Designing a minibinder against a Paenibacillus TfoX N-terminal domain-containing protein

The target is a TfoX N-terminal domain-containing protein from Paenibacillus, possibly just one domain of it.

Target sequence: MLYIGKLCLKYEGKAFASFFEEEMVFKLSGAPHANALQLAGAQLFDPSGKKRPMKDWVQVPYAHVESWMDYAEAALNQLREAGA

Starting binder: NNEFISDREQLRRAFLLTALVGELFALVGEGNESEDVKEIIKGFEELVKLPKSEELAKLEEIKEEAKKRLKKVSDKDIDKAFERMRVIVKAFQ

Modelled complex:
């Protein structure tokens, strides 16, 4: 599955963030991934709900909207670095 | 038009637009392509390019336009959706 949802942010054709059910989902690794998962209510993205979560994608609740930009920037930076 | 905006500001504009359109689709239904919805989205496209100090006033204008255009959606539901949008706009500033 190339796209996480209908509304997503992409860089060079690769999605790194998505708006899903009024929450944000970010493709993360390393420290940003661990930090995002520690937020209350955050979880690995499981769009099917069948305990098959996408390991690199962290869903961050609306309650943490103040952090959304920082995680989007982290996701974009990691994507750029991987393509270098 | 400003040709050289920062990478973070480019991300902010794109992300804010995505979130505002997402909240609108939560209100009116995913993939709604009516002319009224398209006009509201154009308002969001204008909003994300404004100086940050003007964004909340523009959002209020768009809310009032939405009340005029979205006749099948209650004013109460429009108010609730735009309150979520207001919080998002402030958080992205």

All structures and outcomes here come from computation, and none has been confirmed by experiment.

Design 1. Val87Tyr leaves the binder's predicted hold on the target far looser than in the starting design. Val87, in the binder's fourth helix, rests against the target's Tyr62, whereas the tyrosine only grazes it. The binder's Glu23 also loses touch with target Glu22. The likely reading is that a compact side chain fits beside Tyr62 and a second ring does not.

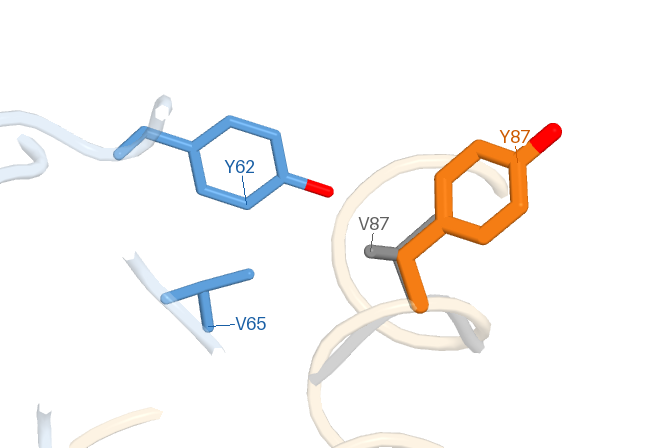
Val87Tyr beside target Tyr62 and Val65, with the old side chain in gray, the new one in orange and target residues in blue. Throughout, dashed lines are the polar contacts of just the one model drawn; the description keeps to bonds found in a majority of the models.

Design 2. For the Arg8Ser + Glu23Arg variant, predicted binding is much worse. In the first helix, Arg8 lies against target Met69 and Glu73 and forms salt bridges with Asp70 and Glu73, which serine is too short and uncharged to replace. Arg23 removes a like-charge pairing with target Glu22 but gives up Phe19, and the binder's Arg84 loses its hydrogen bonds to Glu22 and Tyr62. The lost salt bridges are a plausible cause, though neither edit is isolated.

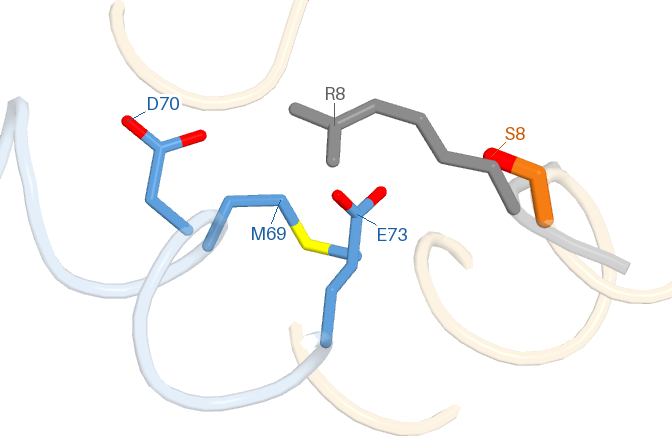
Arg8Ser with target Met69, Asp70 and Glu73.

Design 3. With Ala19Gly + Glu23Asn, predicted binding goes down. Both original residues, a turn apart in the first helix, touch the target's Phe19, and both replacements hardly reach it. Relieving the repulsion from target Glu22 apparently does not make up for uncovering that ring, and glycine may also weaken the helix.

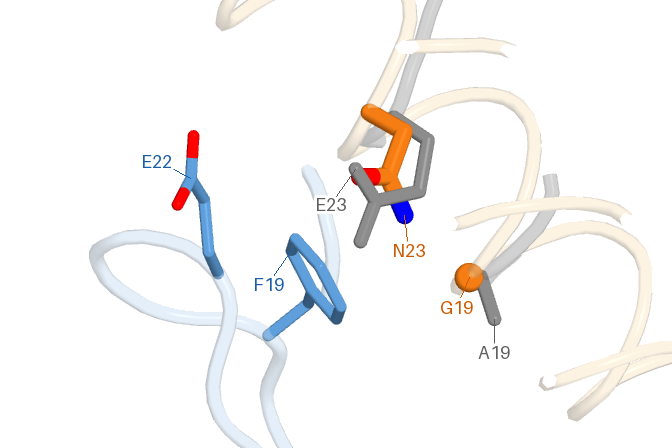
Ala19Gly + Glu23Asn near target Phe19 and Glu22.

Design 4. With Phe92Tyr in place, the binder is predicted to underperform the best design so far, still the starting one. Phe92, at the end of the fourth helix, sits against target Trp68 and Met69. Tyrosine hydrogen-bonds to the target backbone at Val65, Glu66, Trp68 and Met69 but loses the ring packing with Trp68, while the binder's Phe15 slips off target Phe26 and Ala72. The new polar contacts seem a poor trade for that hydrophobic fit.

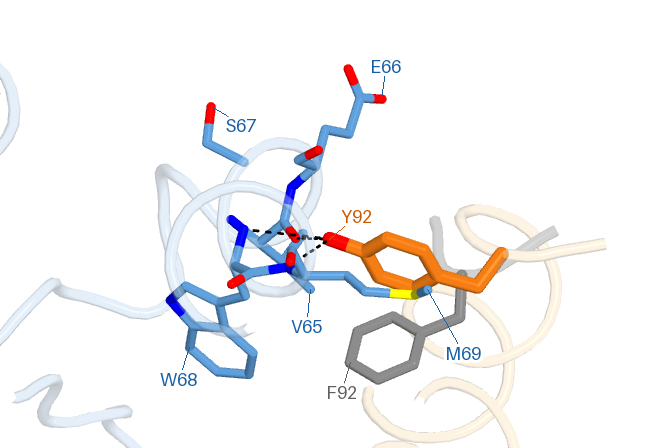
Phe92Tyr with target Val65, Glu66, Ser67, Trp68 and Met69.

Design 5. Ala81Lys is favorable for predicted binding, and the edit is carried forward. Ala81, in the fourth helix, makes no lasting contact with the target, but lysine reaches the loop residue Glu22 and forms a salt bridge. The binder's Glu23 also stops pressing against that same acid. The gain probably comes from offering an opposite charge where the binder had been crowding in a like one.

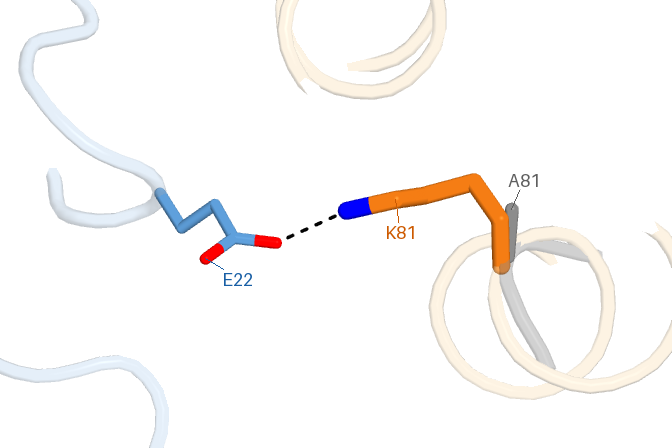
Ala81Lys with target Glu22.

Design 6. Phe15Asp + Thr18Trp greatly loosens the modelled hold compared with the best design so far. Phe15, in the first helix, fills a hydrophobic patch made of target Leu9, Met24, Phe26, Trp68, Met69 and Ala72, and aspartate keeps only Leu9. Trp18 extends the threonine's contact with target Leu7 to Cys8, Leu9, Ser18 and Phe19 without rescuing the pair. I suspect the cost of putting a carboxylate in so greasy a site, although the tryptophan may contribute.

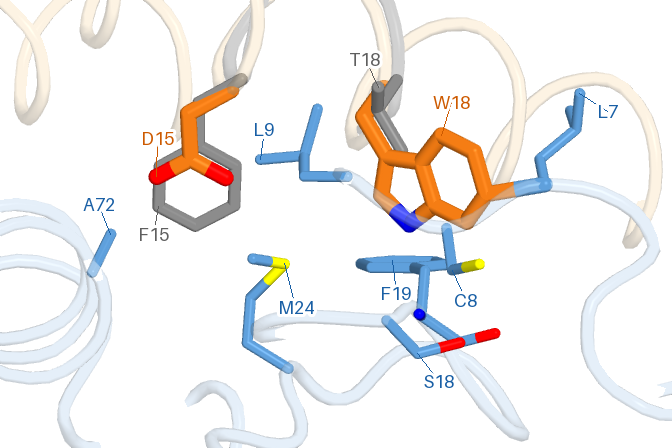
Phe15Asp + Thr18Trp with target Leu7, Cys8, Leu9, Ser18, Phe19, Met24 and Ala72.

Design 7. The Leu11Phe + Ala91Ile variant is predicted to bind worse. Each larger residue keeps its predecessor's partners: target Phe16, Met69, Ala72, Glu73 and Leu76 for position 11 in the first helix, and Val65 and Glu66 for position 91 in the fourth. The losses lie nearby, where the binder's Asp7 drops its salt bridge to target Arg80 and Arg8 lifts off Met69 and Glu73. Extra bulk may be nudging the start of the first helix away.

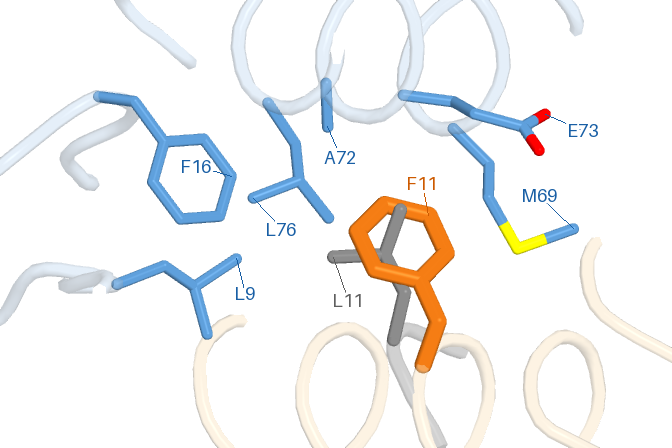
Leu11Phe with target Leu9, Phe16, Met69, Ala72, Glu73 and Leu76.

Design 8. With Leu11Phe + Glu30Arg, predicted binding drops. This time Phe11 loses target Met69, and in a binder loop Arg30 merely brushes target Leu7, where the glutamate touched Lys6. Asp7 again loses target Arg80, and Arg8 loses Met69 and its salt bridge to Asp70. A similar disturbance with a different companion edit suggests that phenylalanine is too large at position 11.

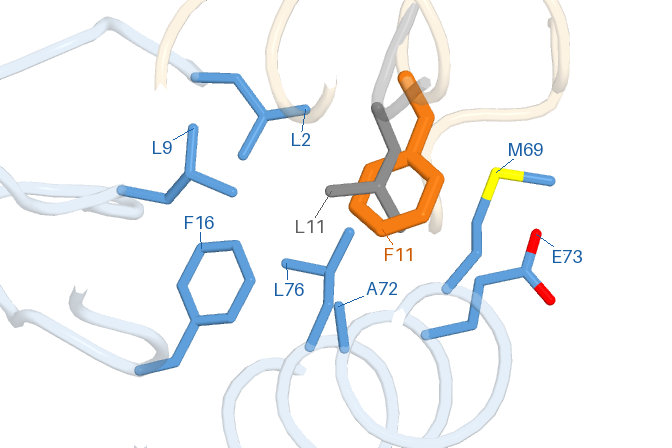
Leu11Phe with target Leu2, Leu9, Phe16, Met69, Ala72, Glu73 and Leu76.

Design 9. With Thr18Val + Ala19Thr in place, the binder is predicted to outperform the best design so far, and both edits join Lys81. Valine swaps the threonine hydroxyl for a methyl, keeps target Leu7 and adds Leu9, a sensible match for two leucines on a strand. Thr19 retains the contact with target Phe19, while the binder's Ile88 loses Trp68. Better hydrophobic packing at 18 is a reasonable explanation, but the credit belongs to the pair.

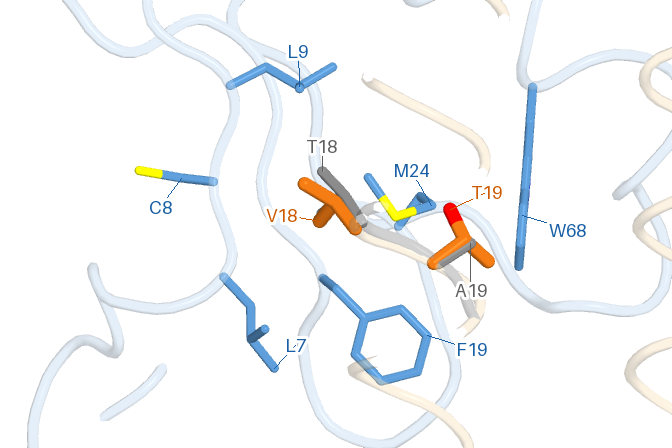
Thr18Val + Ala19Thr with target Leu7, Cys8, Leu9, Phe19, Met24 and Trp68.

Design 10. Val18Glu + Thr19Ala is highly unfavorable for predicted binding. Glu18 actually touches more of the target, adding Ile4 and Cys8 to Leu7 and Leu9 and hydrogen-bonding to the Cys8 backbone. Ala19 still meets target Phe19, as it did in earlier designs. That casts suspicion on the glutamate, whose new contacts probably cannot pay for stripping water from a charge among nonpolar residues.

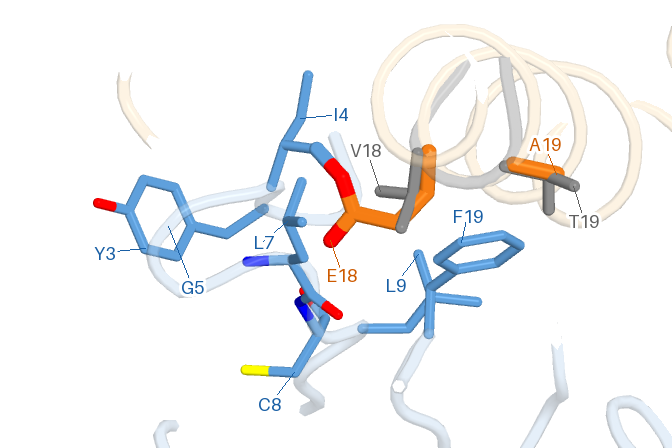
Val18Glu + Thr19Ala with target Tyr3, Ile4, Gly5, Leu7, Cys8, Leu9 and Phe19.

Design 11. Asp7Asn + Phe25Val leaves the predicted hold about as it was, and neither edit is kept. Asn7 gives up the salt bridge to target Arg80, and Val25 no longer reaches target Leu7. These contacts, toward opposite ends of the first helix, look dispensable. Losing Arg80 is therefore unlikely, by itself, to explain the Leu11Phe results.

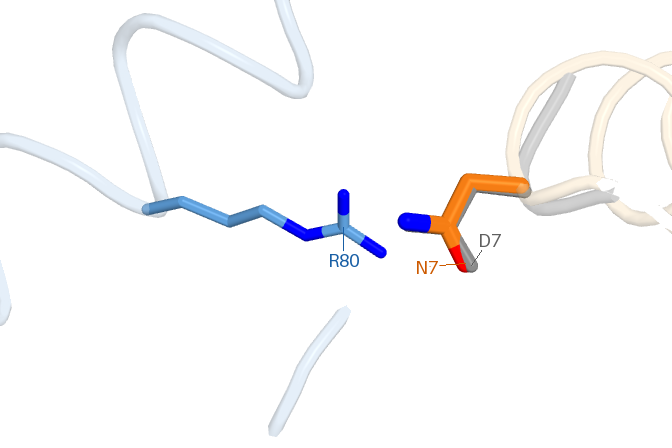
Asp7Asn with target Arg80.

Design 12. The Glu46Ala variant is predicted to bind essentially no differently, so Glu46 stays. This position is in the binder's second helix, and neither side chain makes steady contact with the target, leaving the edit little to act on.

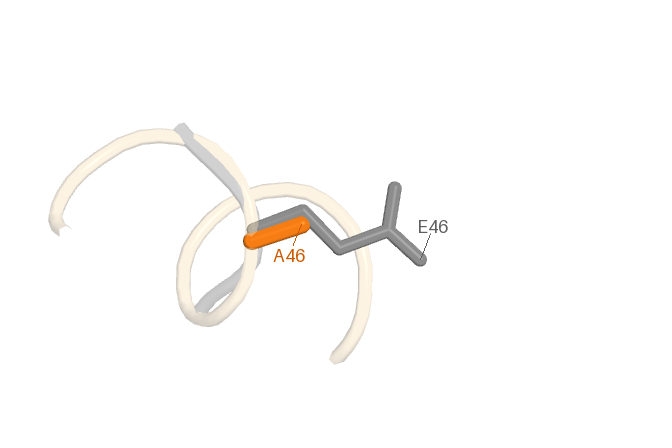
Glu46Ala, with no target residue close enough to be drawn.

Design 13. With Leu11Lys + Glu83Asp, predicted binding falls. Lys11 keeps target Leu76, reaches Leu2 and forms a salt bridge with Glu73, but it abandons Phe16, Met69 and Ala72 and comes near the like charge of Arg80. The binder's Arg8 also loses its packing and its bridge to Asp70. Position 83, in the fourth helix, only skims target Tyr62 either way, so the loss of leucine's hydrophobic fit is the likelier cause.

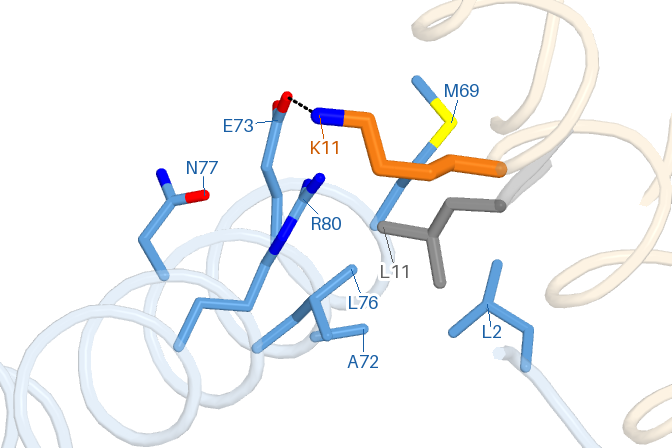
Leu11Lys with target Leu2, Met69, Ala72, Glu73, Leu76, Asn77 and Arg80.

Design 14. With Val21Trp in place, the binder roughly matches the best design so far in predicted binding, and the edit is not retained. Valine and tryptophan at this first-helix position both touch only target Leu7. There seems to be room for the indole, but nothing more for it to engage.

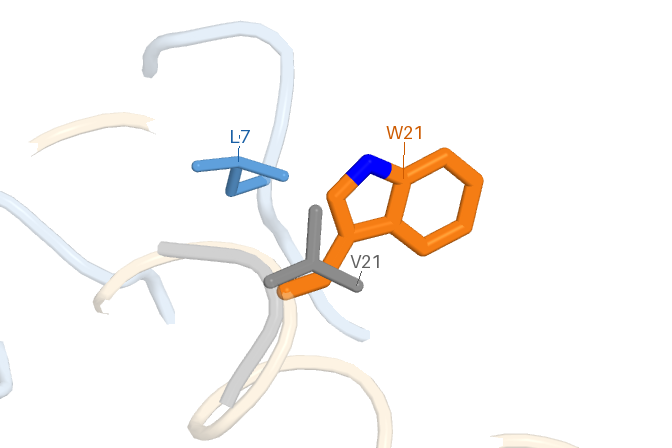
Val21Trp with target Leu7.

Design 15. Phe15Leu + Val73Tyr is favorable for predicted binding, and both edits are carried forward. Leu15 keeps target Leu9, Met24, Met69 and Ala72 while releasing Phe26 and Trp68. The binder's Thr19 now reaches Met24 and Trp68, and Ile88 gains Val65, though Phe92 loses Met69. Binder position 73 is in a loop and has no steady target contact before or after. A smaller hydrophobic residue at 15 may let its neighbors settle closer, but an indirect effect of Tyr73 cannot be excluded.

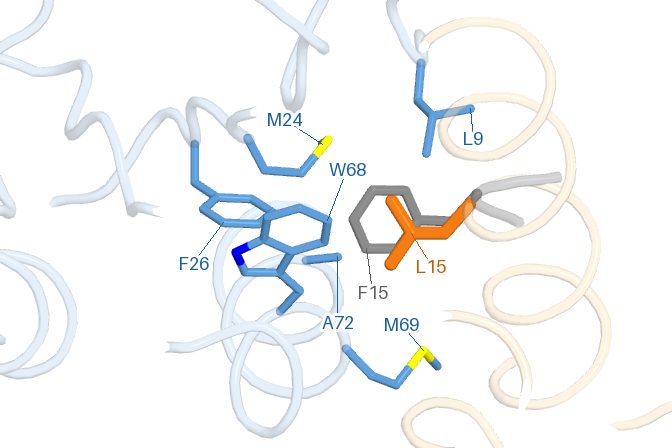
Phe15Leu with target Leu9, Met24, Phe26, Trp68, Met69 and Ala72.

Design 16. Arg84Gln leaves the predicted hold about level with the best design so far, so Arg84 stays. This fourth-helix arginine lies against target Glu22 and Tyr62, hydrogen-bonds to both and forms a salt bridge with Glu22. Glutamine retains only the backbone hydrogen bond to Tyr62. The contacts alone do not explain why so little changes, though Lys81 may already satisfy Glu22.

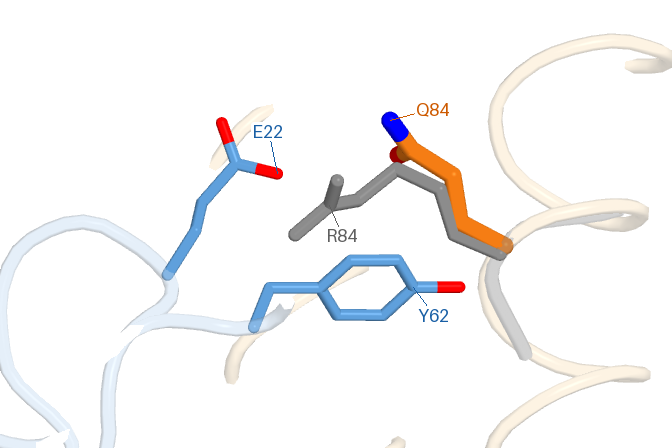
Arg84Gln with target Glu22 and Tyr62.

The best overall is design 15, which carries Phe15Leu + Thr18Val + Ala19Thr + Val73Tyr + Ala81Lys. It is predicted to bind far better than the starting design, with a confidently modelled interface.

Final binder: NNEFISDREQLRRALLLVTLVGELFALVGEGNESEDVKEIIKGFEELVKLPKSEELAKLEEIKEEAKKRLKKYSDKDIDKKFERMRVIVKAFQ

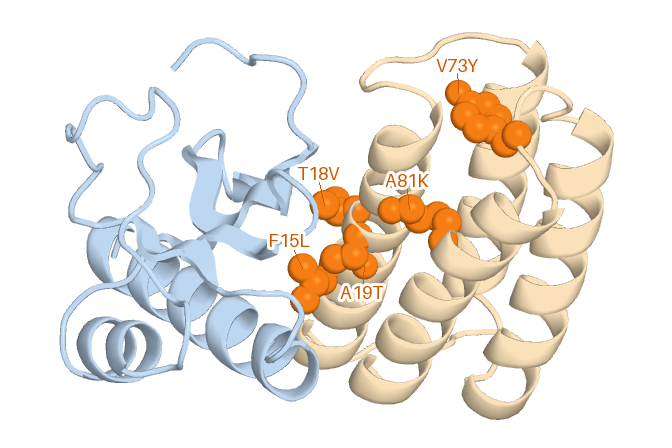
The final complex, with the target in pale blue, the binder in pale orange and the side chains that differ from the start as orange spheres.

What the predictions favor against this target is a first helix of medium-sized, uncharged side chains laid along its hydrophobic surface. That means leucine at binder positions 11 and 15 facing the region around target Met69 and Ala72, valine at 18 against Leu7 and Leu9, and threonine at 19 against Phe19, Met24 and Trp68. From the fourth helix, they favor compact Val87 beside target Tyr62 and Phe92, without a hydroxyl, against Trp68. Positive charge suits the target's flanking acids, with Lys81 at Glu22 and probably Arg8 at Asp70 and Glu73. Binder positions 7, 21, 25, 46 and 84 tolerate the replacements tried.

The predictions argue against charge at 11, 15 or 18, aromatic bulk at 11 or 87, and uncovering target Phe19, though much of that evidence comes from paired edits. In these models, extra hydrogen bonds and salt bridges do not help when they cost hydrophobic fit.